# Reshaping a minibinder for a Kytococcus DUF6318 family protein

Target, a DUF6318 family protein from Kytococcus: EGAEAFARWYIETLSYLYEHPKAGVLDKYAGEDCNTCARHVRVARESEERNERADGETYTVLGTGEPLPEEGGFHVTVGFRQNPTTVRDSDGNVVEELSEQPEYGYTFKLHHQGRWVIQKMHPNPEPYYERDGK

Starting binder: GAEYYPDNPSDAPSLEIFAGLPPDRETVLAAAREAGITLDDEGDDYLYFDYPRPDDPGDTRDAAIRVS

Backbone model:
């Protein structure tokens, strides 16, 4: 229940942080062994430091899957689309171009230790989830 | 080789249709051992490996390889 909402919020927050980078937002949810989490924490920090911003919404959540209980927590899958966007610095120089990915996913391994903590966040190119708006 | 899926969606294939059956777990694990690639985690349909970037070893990323 709460796991689906958290995983959705995390992806929506990643998208927000591409447009409006801010360090310190994601850090407390990143488990020590979550490499993908560490990348997102680093990207948000570096983008803020360098004033580098995406020119539009990067991720659109398509839906979430039923959380599956597992050792101390839950596995939950989020399906999303990566929209094409361009990341530019304050002078307008292109730093990165994000290509369209019509459907991709992450499977989250989540523990709740007073707050949600992402233990693992794995790519899933064919995510199973219930689409939003149906 | 085996089909892999990176944690960065921008690096993932966007237009490819993969044919054939995924390799079994032992085949992928043996190949990873020979390549010196560290297994990070396992799922039902994927094995997940640490993917250190050659130019920045502290930038370790996740890659999924589909298995049968």
């Amino acid at each position: 229940e709460g796991a689906e909402a958290f995983a959705r919020w995390y992806i929506e927050t990643l998208s927000y942080l591409y447009e409006h980078p801010k360090a310190g937002v994601l850090d407390k949810y990143a488990g020590e062994d979550c490499n993908t989490c560490a990348r997102h924490v680093r990207v948000a920090r570096e983008s803020e430091e360098r004033n580098e911003r995406a020119d539009g919404e990067t991720y659109t959540v398509l839906g979430t899957g039923e959380p599956l209980p597992e050792e101390g927590g839950f596995h939950v899958t989020v399906g999303f689309r990566q929209n094409p966007t361009t990341v530019r610095d304050s002078d307008g120089n292109v730093v990165e171009e994000l290509s369209e990915q019509p459907e991709y996913g992450y499977t989250f391994k989540l523990h709740h230790q007073g707050r949600w903590v992402i233990q693992k966040m794995h790519p899933n190119p064919e995510p199973y989830y219930e689409r939003d708006g149906k | 080789g085996a089909e892999y899926y990176p944690d960065n969606p921008s690096d993932a294939p966007s237009l490819e249709i993969f044919a054939g059956l995924p390799p079994d777990r032992e085949t992928v694990l043996a190949a990873a051992r020979e390549a010196g690639i560290t297994l990070d985690d396992e799922g039902d349909d994927y094995l997940y490996f640490d993917y250190p970037r050659p130019d920045d070893p502290g930038d370790t990323r996740d890659a999924a390889i589909r298995v049968s």

All structures and binding effects here are model predictions, and experiments might show something different.

## The binder's first loop and fourth strand

What happens to binding if we go with D7N and R61H?

Prediction: Nothing really; it's roughly unchanged. These substitutions remove a negative charge from a binder loop and a positive one from strand 4. Neither the starting design nor the mutant settles into a reliable position on the target, so there are no contacts to compare. The start remains the current lead.

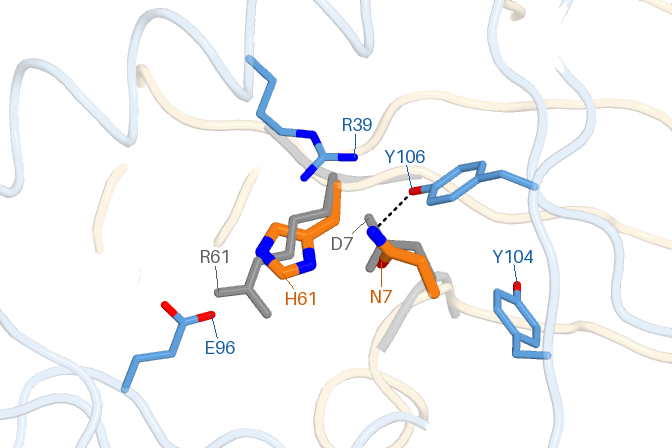
D7N and R61H near target Arg39, Glu96, Tyr104 and Tyr106, with old side chains in gray, new ones in orange and target residues in blue. Each close-up shows one of several predicted models, with close polar atoms joined by dashes; the discussion ignores those that don't recur across predictions.

Is the D59E/R61F mutant a weaker or stronger partner for the target?

Prediction: Weaker, it appears. The binder's loop acid at 59 grows longer, and Arg61 becomes an uncharged aromatic ring. Placement is still uncertain, so contacts cannot explain the decline.

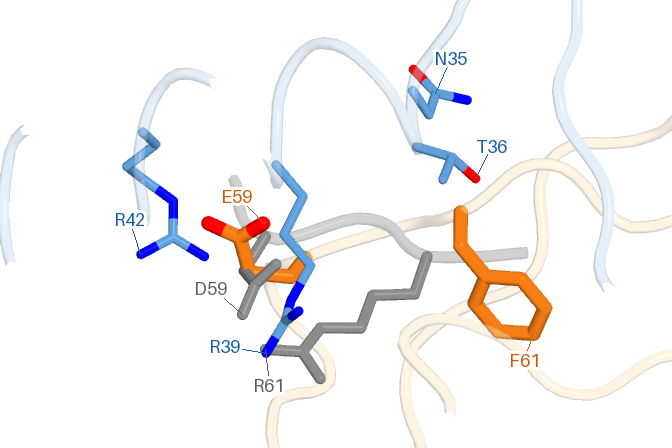
D59E and R61F with target Asn35, Thr36, Arg39 and Arg42.

## Binder helix 1 and position 48

Do A12S, Y48D, D62E and A64L reduce how well the binder holds onto the target?

Prediction: Yes, the hold is reduced. Helix 1 gains a hydroxyl, strand 3 trades a ring for an acid, and two strand 4 side chains get bigger. With no dependable binding geometry, none can be singled out.

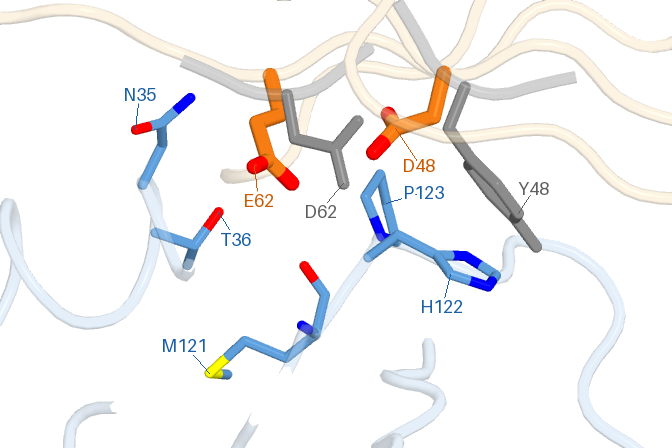
Y48D and D62E with target Asn35, Thr36, Met121, His122 and Pro123.

Do S10Y and Y48N do anything to binding at all?

Prediction: Yes, they weaken it. The binder gains a bulky ring on helix 1 and loses one on strand 3. The complex remains too uncertain to show which matters.

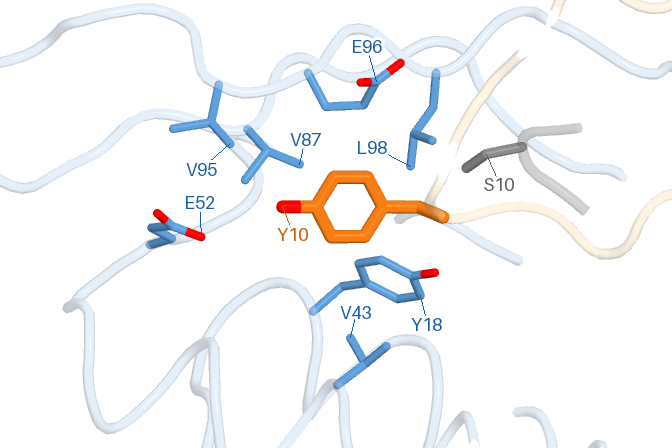
S10Y with target residues including Val43, Val95, Glu96 and Leu98.

Is the A12R/Y48D mutant worth pursuing for binding?

Prediction: No, it binds worse. Helix 1 takes a long, positive side chain, again without a trustworthy pose. Y48D has now failed alongside different substitutions, which makes it a suspect without isolating it.

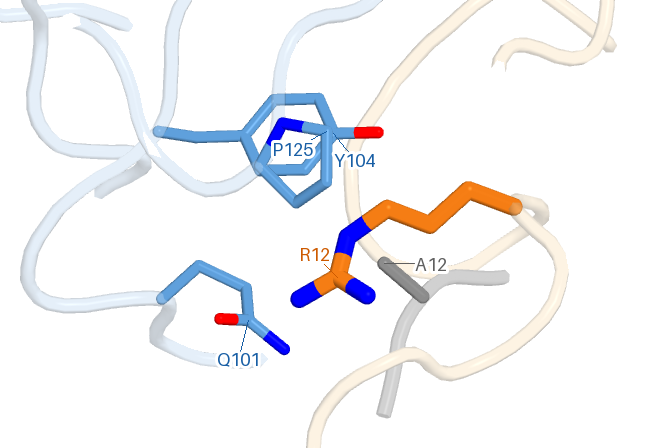
A12R with target Gln101, Tyr104 and Pro125.

What happens to binding if we go with N8Y, S14L, Y48Q and T60A?

Prediction: Binding gets weaker. Three small polar residues, in the first loop, helix 1 and strand 4, become more hydrophobic, while Tyr48 becomes an amide. No reliable contacts emerge, though every mutant lacking Tyr48 has so far fallen behind. The starting design is still the current lead.

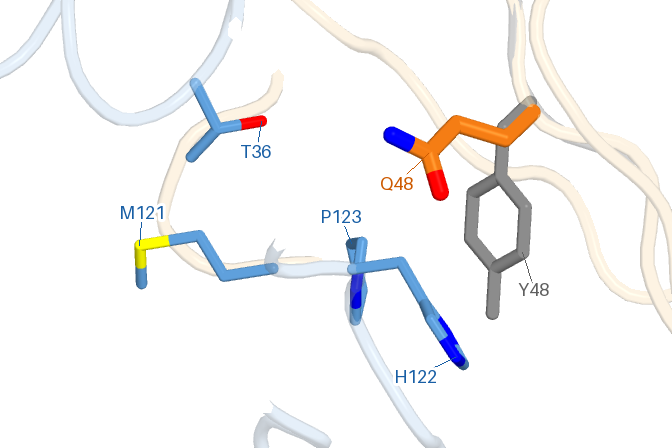
Y48Q with target Thr36, Met121, His122 and Pro123.

## The binder's strands and outlying loops

Is the Y4I/D62N mutant a weaker or stronger partner for the target?

Prediction: Stronger, it appears, and the binder now has a well-defined pose. Asn62, on strand 4, hydrogen-bonds to target His122 and rests against Pro123. Ile4, on strand 1, makes no lasting contact.

Asparagine is about the size of aspartate, but it is neutral and can donate hydrogen bonds, which may suit a partly covered site beside a proline. Ile4 could also help indirectly, so the credit stays shared. This mutant becomes the current lead.

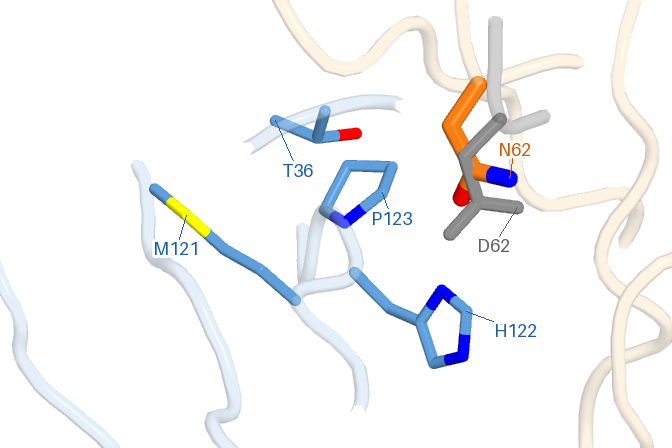
D62N with target Thr36, Met121, His122 and Pro123.

Do Y5F, D7E, Y46N and R66L loosen the binder's hold?

Prediction: Yes, the hold is reduced, and the pose becomes uncertain again. In the current lead, binder Tyr5 and Tyr46 both lie against target Pro125, and Arg66 forms a salt bridge with Glu126. Binder Asp7 pairs with Arg39, makes a backbone hydrogen bond to Tyr106, and packs against Tyr106 and Pro123.

Asn46 has no ring to offer the proline, Leu66 cannot form a salt bridge, and Glu7 carries its charge farther out. Any of these could contribute, as could the hydroxyl lost at position 5.

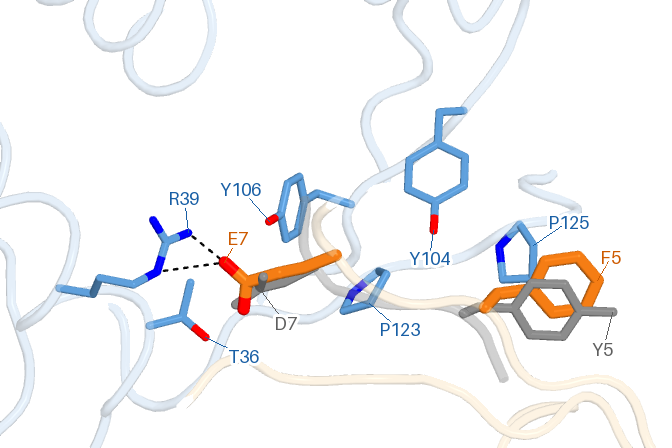
Y5F and D7E with target Thr36, Arg39, Tyr104, Tyr106, Pro123 and Pro125.

Do G20D and D45T do anything to binding at all?

Prediction: Yes, they strengthen it. Both sit in binder loops and have no steady contact with the target before or after, so the contacts offer no explanation. Replacing a flexible glycine might steady the fold, but that is a guess. Both are carried into the current lead.

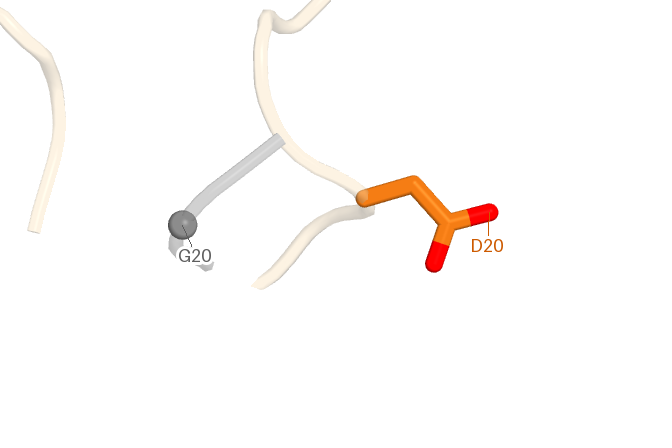
G20D, with no target residue close enough to show.

Is the G1Q/E16A mutant worth pursuing for binding?

Prediction: No, it binds worse. The binder's first residue gains a polar side chain and helix 1 loses an acid. Neither position engages the target in either design, leaving the loss unexplained.

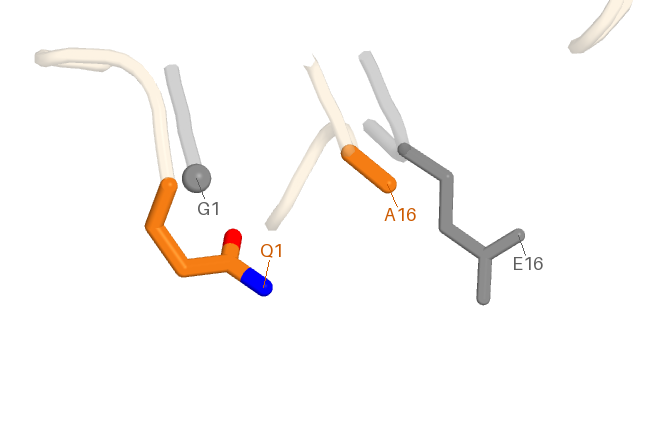
G1Q and E16A, with no target residue within drawing range.

## Around the binder's first strand and helix

What happens to binding if we go with Y5M and Y48W?

Prediction: Binding gets much weaker, and the binder can no longer be placed reliably. In the current lead, Tyr5 packs against target Pro125, and Tyr48 against His122. Flat rings sit well on proline and histidine. Methionine gives up that flat face, while tryptophan keeps it in a larger shape, so a specific fit may matter at one or both sites.

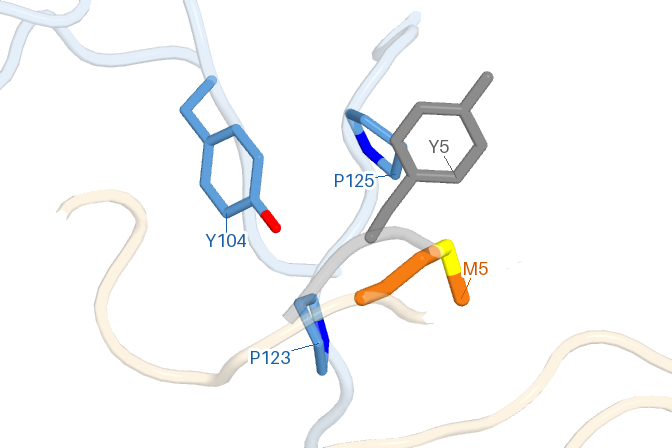
Y5M with target Tyr104, Pro123 and Pro125.

Is the D7N/E42A mutant a weaker or stronger partner for the target?

Prediction: Much weaker, it appears, with no dependable pose left. Binder Glu42, on strand 2, only grazes target Lys109, whereas Asp7 engages Arg39, Tyr106 and Pro123. That makes D7N the likelier cause, though it is not tested alone.

Asparagine keeps the size without the charge, and the earlier glutamate kept the charge without the size; the site may need both. D7N looked harmless in the first mutant, but there was then no defined interface to lose.

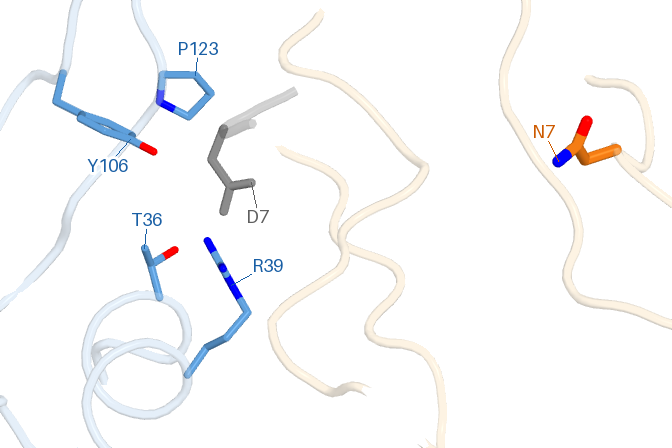
D7N, superposed on the earlier design's pose, with target Thr36, Arg39, Tyr106 and Pro123.

Do S10A, E16A, L29R and F49L reduce how well the binder holds on?

Prediction: No, the hold becomes much firmer. Only position 10, on helix 1, touches the target. Ser10 hydrogen-bonded to target Gln82 and Ser99, including the latter's backbone; Ala10 makes just a backbone hydrogen bond to Ser99.

The neighboring binder residues rearrange. Tyr5 takes over from Pro6 in making a backbone hydrogen bond to target Tyr104. Asp7 gives up its Arg39 salt bridge and its backbone bond to Tyr106, gaining a backbone bond to Gln101 and a hydrogen bond to Tyr104. That salt bridge is evidently dispensable in this arrangement.

Losing the serine hydroxyl may let the segment settle differently, but Ala16 in helix 1, Arg29 in helix 2 and Leu49 in strand 3 could act through the fold. E16A also appeared in a losing mutant, so it is no sure benefit. All four join the current lead.

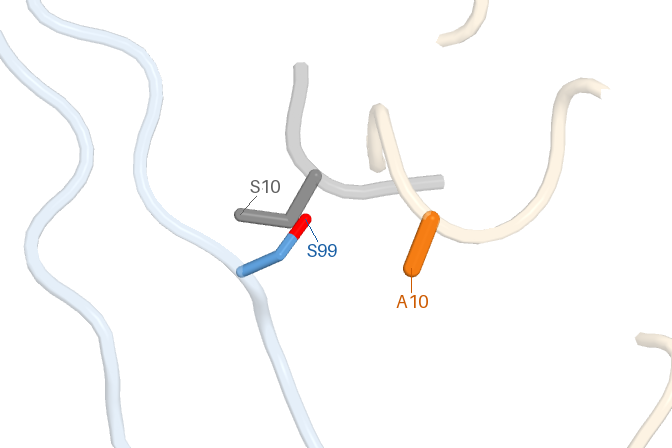
S10A with target Ser99.

## The target's 122–126 and 96–99 stretches

Do Y46N and A64G do anything to binding at all?

Prediction: Yes, they weaken it sharply, and the pose becomes unreliable. In the current lead, binder Tyr46 covers target Pro125 and hydrogen-bonds to Glu126, while Ala64 nestles against Pro123 and Pro125. Both substitutions strip nonpolar surface from this proline patch, and glycine may also loosen strand 4.

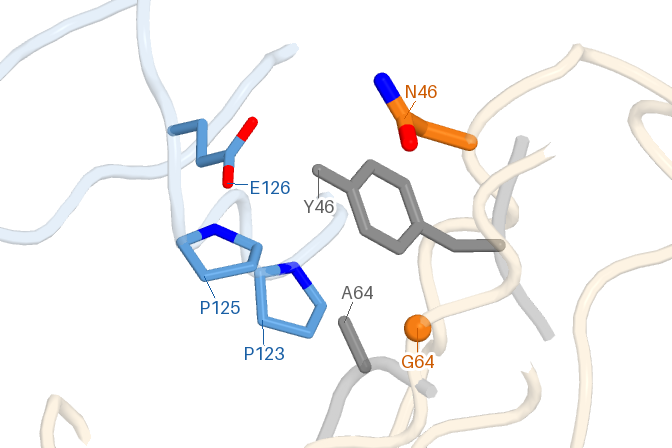
Y46N and A64G with target Pro123, Pro125 and Glu126.

Is the N62W/A64Y mutant worth pursuing for binding?

Prediction: No, it binds far worse and has no clear pose. Binder Asn62 by now hydrogen-bonds to target Thr36 and Tyr106 and, like Ala64, touches Pro123. Two large rings probably crowd this spot, and tryptophan cannot reproduce the amide's bonding. Mutants with glycine, leucine or tyrosine at 64 have all lost ground, suggesting a space sized for alanine, although each carried other substitutions.

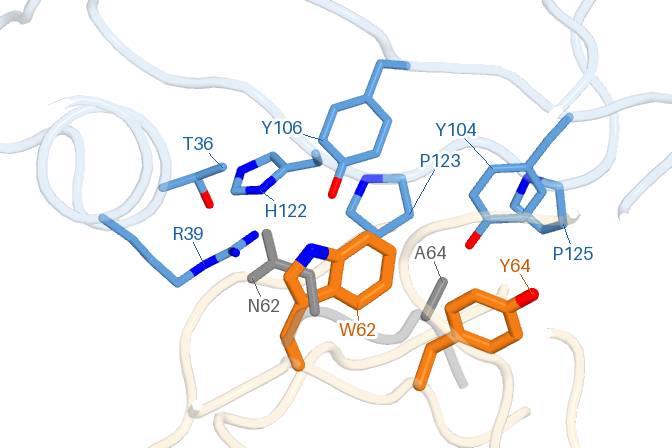
N62W and A64Y, superposed on the earlier design's pose, with target residues including Thr36, Tyr106, Pro123 and Pro125.

What happens to binding if we go with Y5W and Y48T?

Prediction: Binding gets much weaker, although the local contacts survive. Binder Trp5 keeps the backbone bond to target Tyr104 and the packing on Pro125, and adds packing on Tyr104. Thr48 still touches His122 and Pro123.

The losses are elsewhere: binder Asp41 no longer bonds to or packs against His122, and Arg61 stops packing against Glu96. A larger ring at 5 or a smaller residue at 48 may shift how the binder's sheet sits.

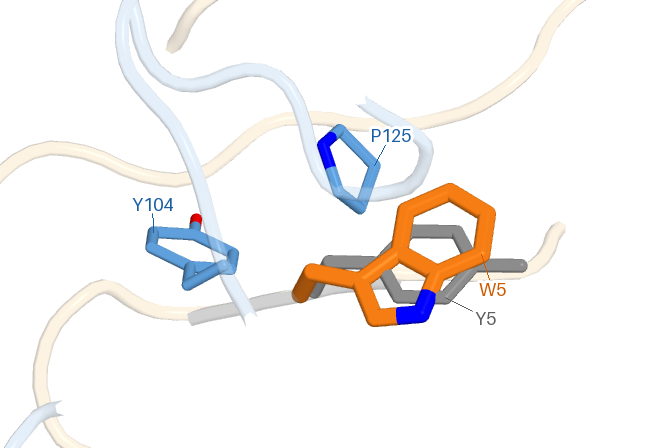
Y5W with target Tyr104 and Pro125.

Is the D41P/Y46W mutant a weaker or stronger partner for the target?

Prediction: Far weaker, it appears, and its placement is uncertain. Proline cannot make binder Asp41's side-chain hydrogen bond to target His122, and it tends to disrupt strands. Tryptophan could still cover Pro125, but it lacks the hydroxyl with which Tyr46 probably reaches Glu126. Either change could be responsible.

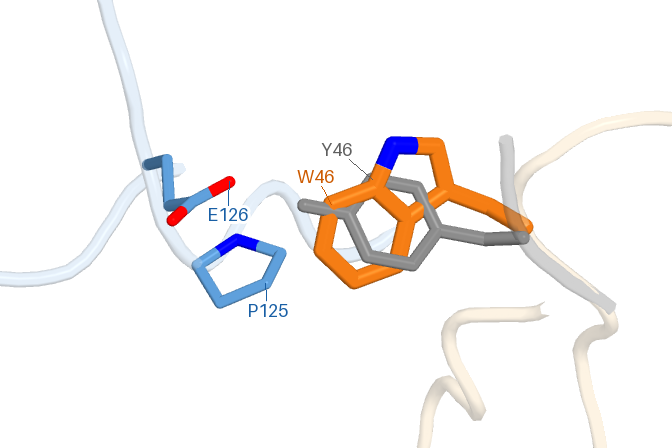
Y46W, superposed on the earlier design's pose, with target Pro125 and Glu126.

Do N8D and I17R loosen the binder's hold?

Prediction: Yes, the hold is greatly reduced. Binder Asn8 hydrogen-bonds to target Gln82 and Ser99 and to the backbones of Glu97 and Ser99, while packing against Leu98. Asp8 loses all of this and puts a negative charge near Glu96. Its carboxylate cannot donate hydrogen bonds as the amide does, which makes it the likelier cause; position 17, in helix 1, stays out of contact.

Binder Ala10 also loses Ser99, and Asp7 loses its bonds to Gln101 and Tyr104. The Pro6–Tyr104 bond and Asp7–Arg39 salt bridge return, and Asp41 pairs with target Lys109, but these gains do not compensate.

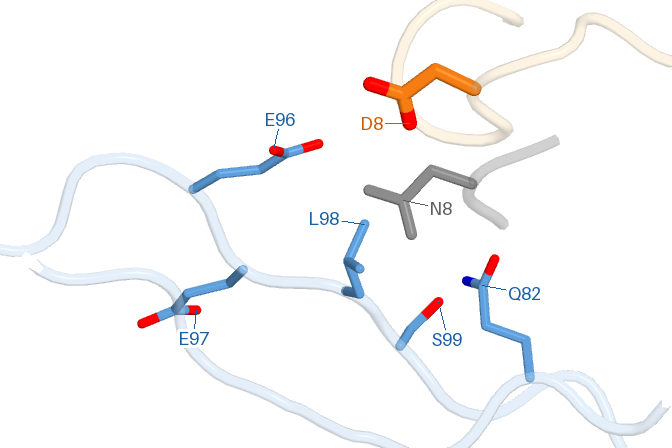
N8D with target Gln82, Glu96, Glu97, Leu98 and Ser99.

## What this target wants

The best design carries Y4I, S10A, E16A, G20D, L29R, D45T, F49L and D62N. It has a confidently modelled interface and is predicted to bind far better than the start.

Final binder: GAEIYPDNPADAPSLAIFADLPPDRETVRAAAREAGITLDDEGDTYLYLDYPRPDDPGDTRNAAIRVS

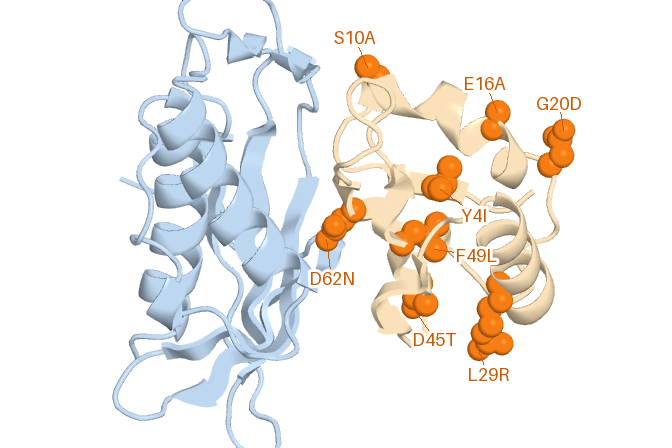
The final complex, with the target in pale blue, the binder in pale orange and side chains that differ from the start as orange spheres.

Because every mutant combines substitutions, preferences at single positions are inferences. Against the target's His122, Pro123 and Pro125, the predictions favor binder tyrosines at 5, 46 and 48, a small alanine at 64, and aspartate at 41 to bond with the histidine. They favor a neutral asparagine at 62, between target Thr36, Tyr106 and Pro123.

In the binder's first loop and helix, they favor Asp7 against target Gln101, Tyr104 and Tyr106, Asn8 bonding to Gln82 and the 97–99 stretch, Pro9 against Gln101, and Ala10 beside Ser99. Complementary charges complete the modelled interface: binder Arg53 and Arg61 with target Glu96, Asp59 with Arg42, and Arg66 with Glu126. Binder Asp40 adds a hydrogen bond to Asn35.

The predictions argue against replacing the three tyrosines, even with other aromatics, adding bulk at 62 and 64, placing proline at 41, or changing the length or charge of Asp7. They also disfavor an acid at position 8, where the target's Glu96 lies close by.